Student: How does a nanobody grip a largely helical surface where greasy side chains lie among charged ones, which are costly to bury without a partner? The target is a bacterial Fido domain-containing protein.

Target sequence: MPNEGIQFLSVDEAIAIHDRLIERFGGKSGIRDKGLLESALFRPQTGYYDDIAELAAALFESLILNHAFVDGNKRVAFFATDTFLRLNGWKLSVETESAHTFIVGMLERGDCSYERLLPWIKESLVRI

Starting nanobody: QVQLVESGGGLVQAGGSLRLSCAASGSTSGILMTGWYRQAPGKQRELVAAINLLDRTLYADSVKGRFTISRGNAKNTVYLQMNSLSVEDTAVYYCAALDPSGFSFPRISGDYDYWGQGTQVTVSS

Backbone model:
């Protein structure tokens, strides 16, 4: 089966990541809608995705679109996706300013989508 | 700032065991993941094991069933228990921490944000 052996993030892990990001960068703590968080984390597990890059793109998009936290949703989307990849033996290998320009630009334009994320992730992925 | 200090390396006979420790100090509350990496002479650095902020673990295939990563009671120390050691495990072992403590948002790192100085493990046959 595709994606057997993948370690998917739990709700508790996403909340813990969010807590750490609020501590580090500031912002209001709290979950706006826990059901939307659960849905976002489940989306990659639905069976529509064939490889780790597709799973990561789906996770990122879902966390952005579902907007489950009071604050820090953009940071959670990025760092939850990054830690998901690392938990599964992958990392994003990109220059910090290039990644910042791509991610921030996409989010500012409001055009975050799986279709835009996937090529960038595939191009950036390396094995740990 | 986070400082990582490894200890517990040394010389050991094949089939033996060692336990490595990684002590983190400084501003450790932001660490999302801690990992052990190793580098043998002439080879690329490779992941050995990693543990996330809620103790979920990942192991390289070459060490599964022999090595165990764990977190100490104080939460600032991560251990690597290495059993059934062989000559192929000879390497410098590094502790690394993923901490989004950079200046830019979003922060993307090709490597972990902090690295220790390393501790030598030598397995003799």
């Amino acid at each position: 089966m595709p994606n057997e052996g993948i370690q998917f993030l739990s709700v508790d892990e996403a909340i813990a990541i969010h807590d750490r990001l609020i501590e580090r960068f500031g912002g209001k703590s709290g979950i706006r809608d826990k059901g939307l968080l659960e849905s976002a984390l489940f989306r990659p597990q639905t069976g529509y995705y064939d490889d780790i890059a597709e799973l990561a793109a789906a996770l990122f998009e879902s966390l952005i679109l579902n907007h489950a936290f009071v604050d820090g949703n953009k940071r959670v989307a990025f760092f939850a996706t990054d830690t998901f990849l690392r938990l599964n033996g992958w990392k994003l290998s990109v220059e910090t300013e290039s990644a910042h320009t791509f991610i921030v630009g996409m989010l500012e334009r409001g055009d975050c989508s799986y279709e835009r994320l996937l090529p960038w992730i595939k191009e950036s992925l390396v094995r740990i | 700032q986070v400082q990582l200090v490894e200890s517990g390396g040394g010389l050991v006979q094949a089939g033996g065991s060692l336990r490595l420790s990684c002590a983190a100090s400084g501003s450790t509350s932001g660490i999302l993941m801690t990992g052990w990496y190793r580098q043998a002479p002439g080879k690329q650095r490779e992941l050995v094991a990693a543990i996330n902020l809620l103790d979920r673990t990942l192991y390289a295939d070459s060490v599964k069933g022999r090595f165990t990563i764990s977190r100490g009671n104080a939460k600032n120390t991560v251990y690597l228990q290495m059993n059934s050691l062989s000559v192929e495990d000879t390497a410098v072992y590094y502790c690394a921490a993923l901490d989004p403590s950079g200046f830019s948002f979003p922060r993307i790192s090709g490597d972990y944000d902090y690295w220790g100085q390393g501790t030598q493990v030598t397995v003799s046959s």

Tutor: It has to cover the nonpolar groups while leaving the charges paired or in water. Every structure and outcome here is a computed prediction, not a measurement. Numbering runs sequentially along each chain, not by an antibody scheme.

Student: Would L54D, in the binder's CDR2, make a stronger or a weaker candidate?

Tutor: Far weaker, by prediction. L54 lies against target D12, E13 and A16. The mutant has no reliable pose, but aspartate plausibly gives up nonpolar contact and is repelled by the two acids.

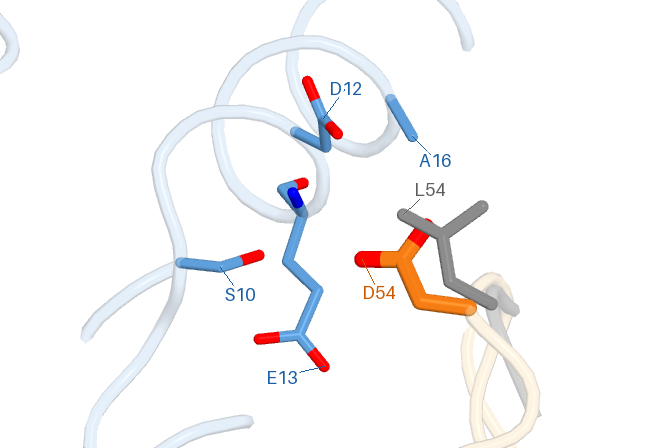
L54D overlaid on the earlier pose near target S10, D12, E13 and A16, with the old side chain gray, the new one orange and target residues blue. These views use one predicted model apiece and draw its polar contacts as dashes; only those that persist from model to model count as bonds in the text.

Student: Judge L54Y: does binding drop?

Tutor: Yes, predicted binding drops sharply, and this mutant cannot be placed with confidence either. Tyrosine adds no charge, so the spot beside target D12, E13 and A16 may also be selective about size and shape.

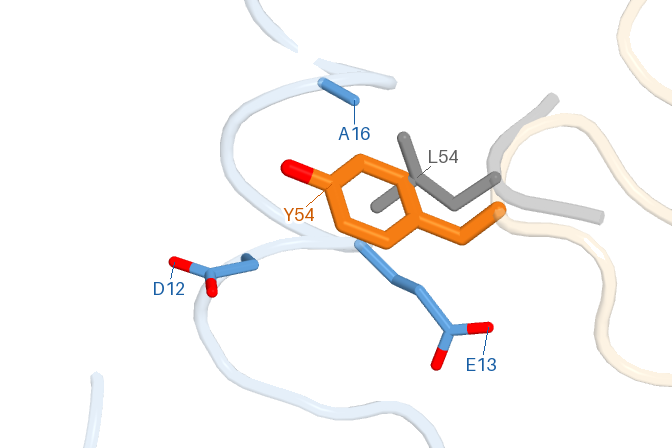
L54Y beside target D12, E13 and A16.

Student: Is L32V with P100K harmful or helpful to the complex?

Tutor: Very harmful, as modelled. L32 in CDR1 touches target R20, F79 and T83, while P100 in CDR3 meets target L21, F25 and F79. No trustworthy pose emerges. Valine may fall short, or lysine may put a charge on a greasy patch, but the effects cannot be separated.

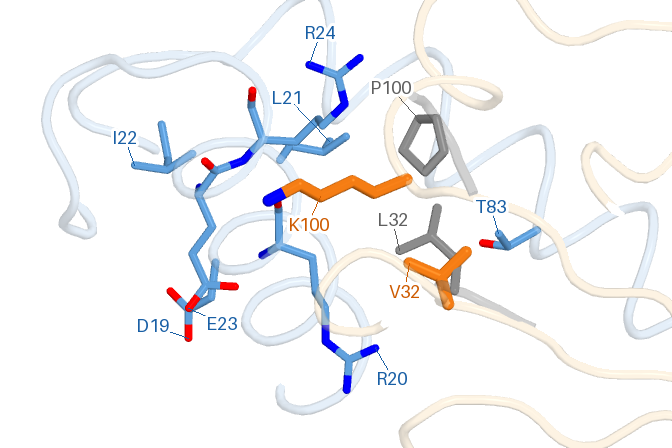
L32V and P100K overlaid on the earlier pose, near target R20, L21, R24 and T83.

Student: Is the L58N mutant predicted to be the better binder?

Tutor: Yes, predicted better, and it becomes the current lead. In CDR2, L58 only rests on target L87. Asparagine keeps that contact, reaches target Q7 and hydrogen-bonds to the L87 backbone. That bond may outweigh contacts lost elsewhere, including those from CDR3 to target H100.

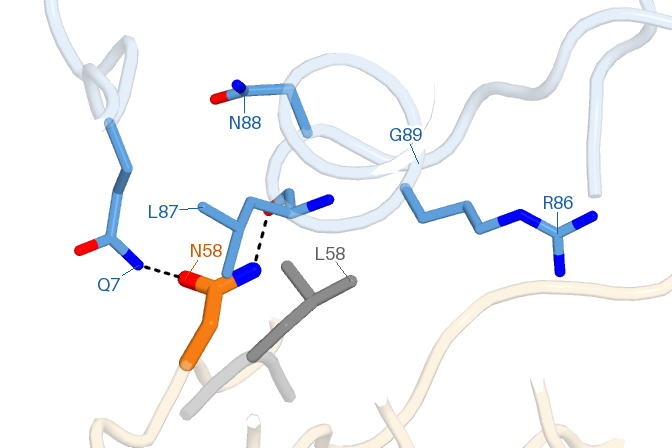
L58N with target Q7, R86, L87, N88 and G89.

Student: True or false: adding P100V would cost some binding.

Tutor: False; it gains predicted binding and joins L58N in the current lead. Valine keeps target L21 and trades F25 and F79 for R24. Binder G110 gains a backbone hydrogen bond to target R86, and binder D111 a salt bridge to target K91. Removing proline's ring perhaps lets CDR3 settle while this position stays nonpolar.

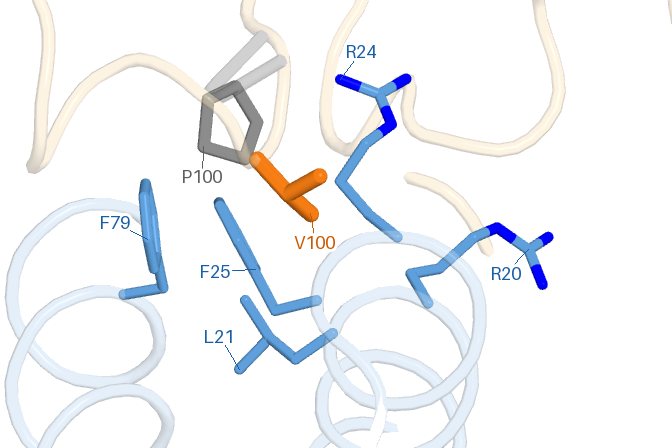
P100V among target R20, L21, R24, F25 and F79.

Student: After L54Y with R107K, does the nanobody bind more or less avidly?

Tutor: Far less avidly, the prediction says. Y54 keeps target D12 and E13 but loses A16. In CDR3, R107 sits near the like charge of target R86, whereas lysine only grazes target F78. Tyrosine is the likelier culprit given its earlier result alone, though lysine may contribute.

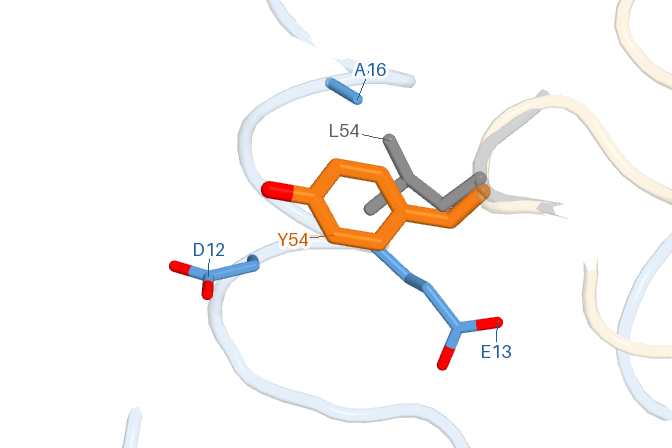
L54Y from the paired edit, with target D12, E13 and A16.

Student: Would N52L with R56T make a stronger or a weaker candidate?

Tutor: Far stronger, as computed, and both CDR2 edits enter the current lead. N52 hydrogen-bonds to target E13, while leucine packs against target E13, T83 and L87. R56 hydrogen-bonds to target Q7 and the F8 backbone and forms a salt bridge with E13. Threonine instead hydrogen-bonds to E13 through both side chain and backbone.

The pose shifts, and the backbones of binder L53 and L54 also bond to E13. A loop cradling that acid, with leucine covering the neighboring surface, seems worth more than the salt bridge, though neither edit can claim the gain alone.

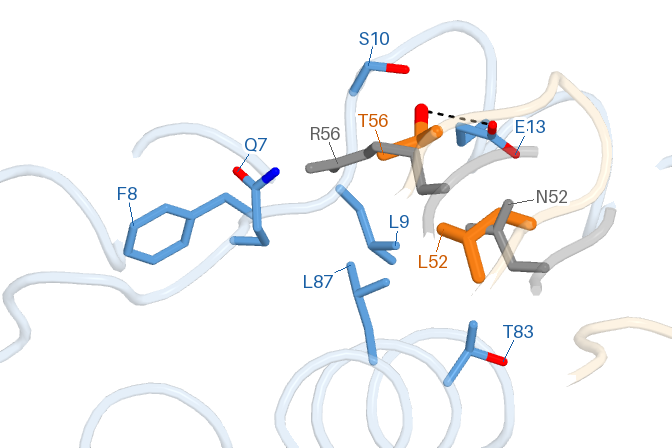
N52L and R56T with target Q7, F8, E13, T83 and L87.

Student: Judge L52I: does binding drop?

Tutor: Yes, it is predicted to drop. Isoleucine touches the same target residues, E13, T83 and L87, so the local contacts don't explain it. Farther off, binder I108 gains target A99 but loses V94 and a hydrogen bond to H100.

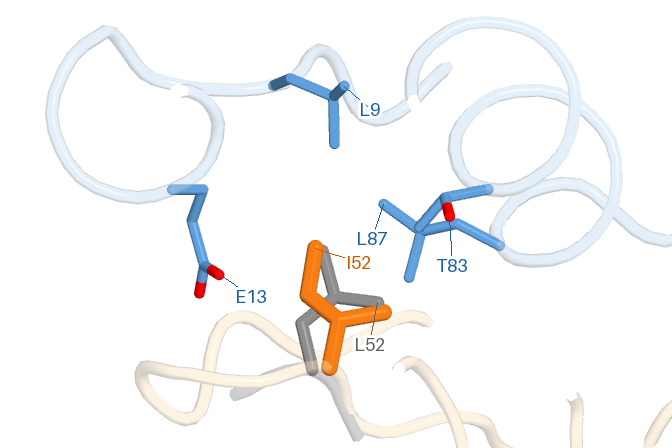
L52I near target L9, E13, T83 and L87.

Student: Is L52T with N58V harmful or helpful?

Tutor: Very harmful, by prediction. T52 hydrogen-bonds to target E13 but loses T83, and V58 keeps target L87 but loses Q7 and the backbone bond. The pose shifts, and binder D55 and T56 lose their backbone bonds to E13. One new polar contact apparently cannot repay all that.

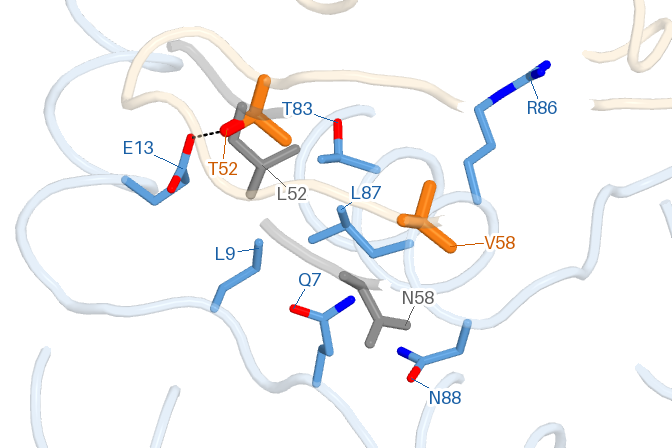
L52T and N58V with target Q7, E13, T83 and L87.

Student: Is the mutant with L53V and F103Y predicted to be the better binder?

Tutor: No, predicted worse. In CDR2, the shorter valine keeps target A16 and R20 but misses I17. In CDR3, F103 lies on target F78 and F79 and bonds through its backbone to target R24, whereas tyrosine merely brushes target F25. Either loss of packing could be responsible.

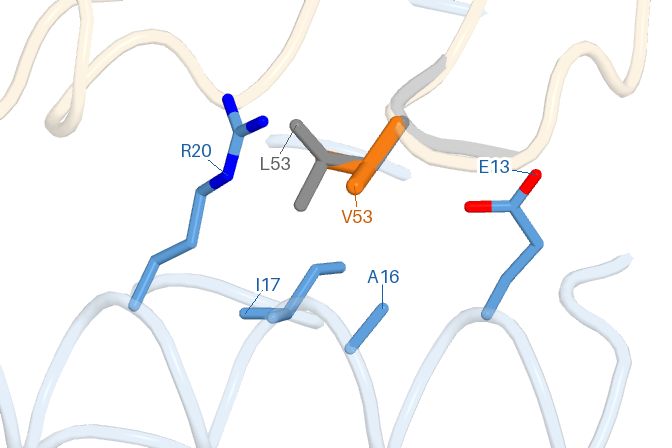
L53V against target E13, A16, I17 and R20.

Student: True or false: L98Y would cost some binding.

Tutor: False; predicted binding is retained, but the current lead stays. L98 in CDR3 touches target T83 and R86. Tyrosine keeps both and hydrogen-bonds to target D82, a gain perhaps cancelled as binder V100 lets go of target R24.

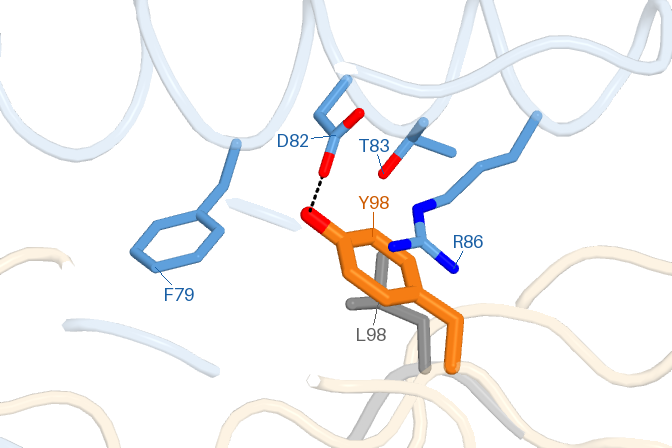
L98Y with target F79, D82, T83 and R86.

Student: After L98W, is binding more or less avid?

Tutor: Apparently neither; modelled binding looks unchanged, so leucine remains. Tryptophan keeps target R86 and exchanges T83 for F79. This position seems to have room for large rings without rewarding them.

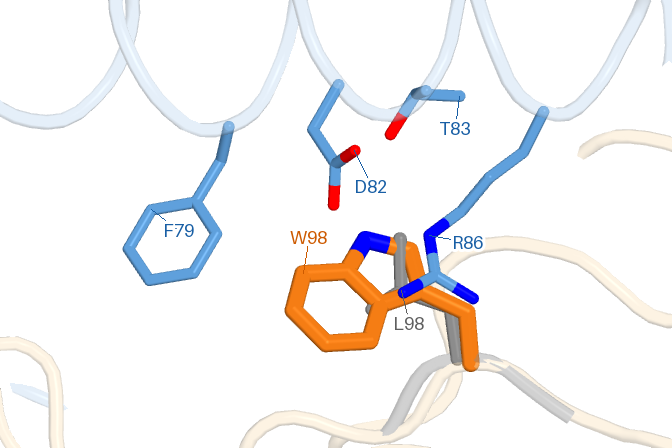
L98W with target F79, D82, T83 and R86.

Student: Would T56N make a stronger or a weaker candidate?

Tutor: It is expected to be far weaker. Asparagine still touches target E13 but makes neither of threonine's hydrogen bonds, and binder D55 loses its backbone bond to E13 too. Polarity alone seems insufficient: threonine's hydroxyl, close to the backbone, probably has the geometry this loop needs.

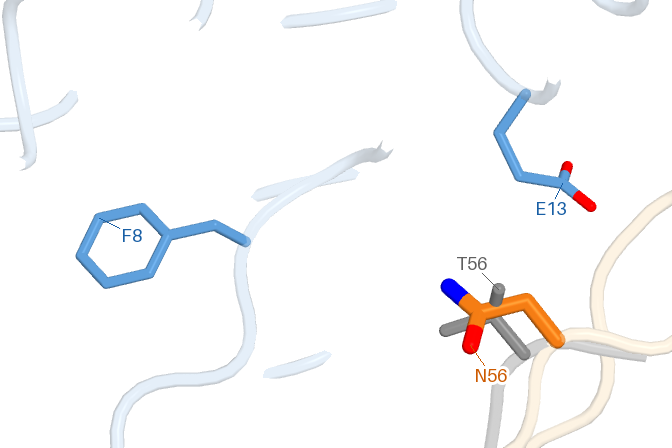
T56N beside target F8 and E13.

Student: Judge L52R with N58H: does binding drop?

Tutor: Yes, computed binding drops steeply. R52 forms a salt bridge with target E13 but loses T83, and binder L53 and L54 lose their backbone bonds to E13. H58 hydrogen-bonds to target Q7 but leaves L87. Charge pairing looks a poor substitute for the cradle, though histidine may share the blame.

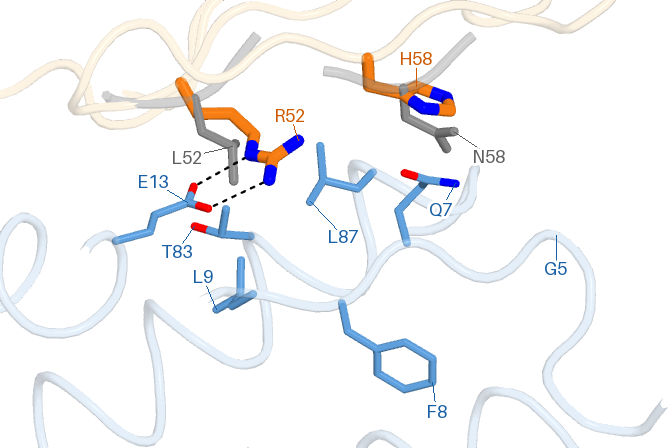
L52R and N58H with target Q7, E13, T83 and L87.

Student: Is P106A with R107L harmful or helpful?

Tutor: Neither; it is predicted to be roughly neutral and is not carried forward. P106 only skims target V104, and alanine makes no lasting contact. Binder position 107 bonds to target H100 through its backbone with either residue, which may be why the side chain matters little.

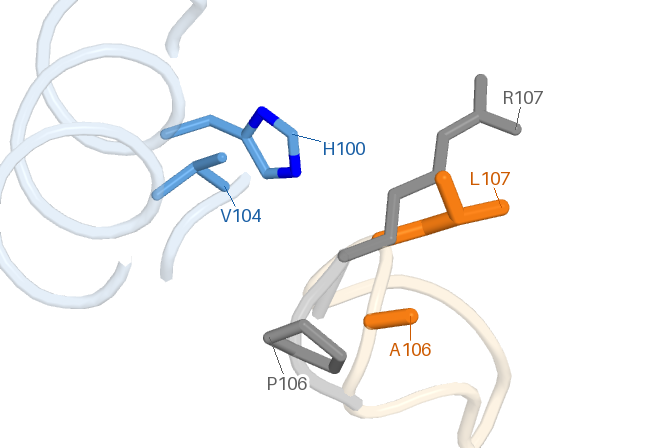
P106A and R107L near target H100 and V104.

Student: Is the mutant with T56R and F103Q predicted to be the better binder?

Tutor: No, predicted far worse. Arginine recovers its bonds to target Q7 and F8 and its salt bridge with E13, but the pose shifts and binder L53 and L54 lose their backbone bonds to E13. Glutamine keeps target F79 while losing F78 and R24. The disturbed loop and the missing ring could both matter.

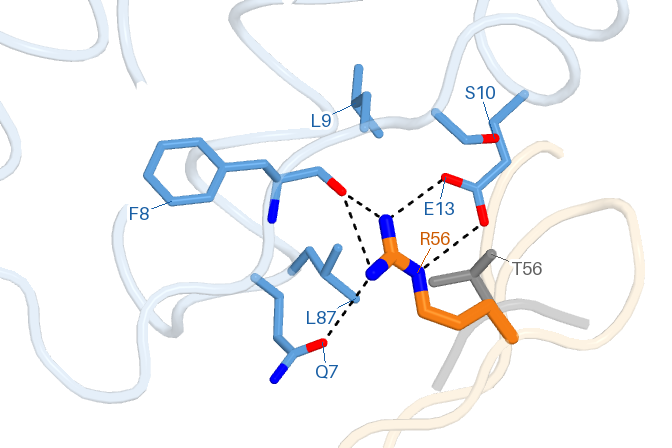
T56R with target Q7, F8, E13 and L87.

Student: Which design comes out best overall?

Tutor: The one carrying N52L, R56T, L58N and P100V, predicted to bind far better than the start, with a confidently modelled interface.

Its sequence: QVQLVESGGGLVQAGGSLRLSCAASGSTSGILMTGWYRQAPGKQRELVAAILLLDTTNYADSVKGRFTISRGNAKNTVYLQMNSLSVEDTAVYYCAALDVSGFSFPRISGDYDYWGQGTQVTVSS

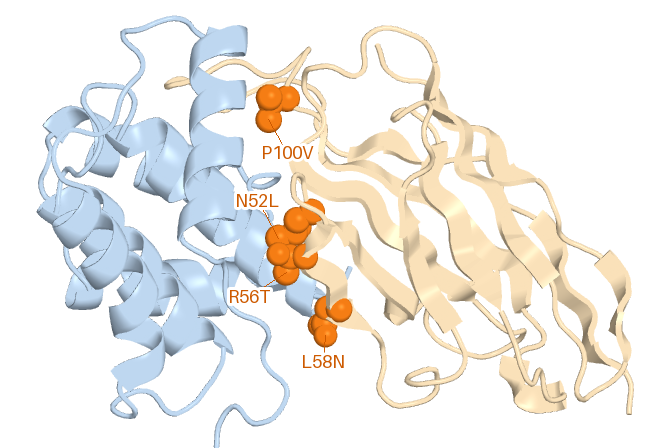
The whole final complex, with the target pale blue, the binder pale orange and side chains that differ from the start as orange spheres.

Student: So what does this target want from a binder?

Tutor: The predictions favor a CDR2 that surrounds target E13 with hydrogen bonds, from the backbone of binder residues 53 to 56 and from threonine's hydroxyl at 56. Around it, they favor leucines at 52, 53 and 54 for packing, and asparagine at 58 to reach the backbone of target L87.

In CDR3, they favor valine over proline at 100, with binder F103, F105 and I108 covering the nonpolar surface around target F78. Binder position 98 tolerates large aromatics, and 106 and 107 accept alanine and leucine together.

They disfavor aspartate or tyrosine at binder position 54, isoleucine at 52 and asparagine at 56. Less directly, the paired edits argue against trimming the nonpolar contacts, or using arginine to reach target E13 at the expense of the backbone hydrogen bonds.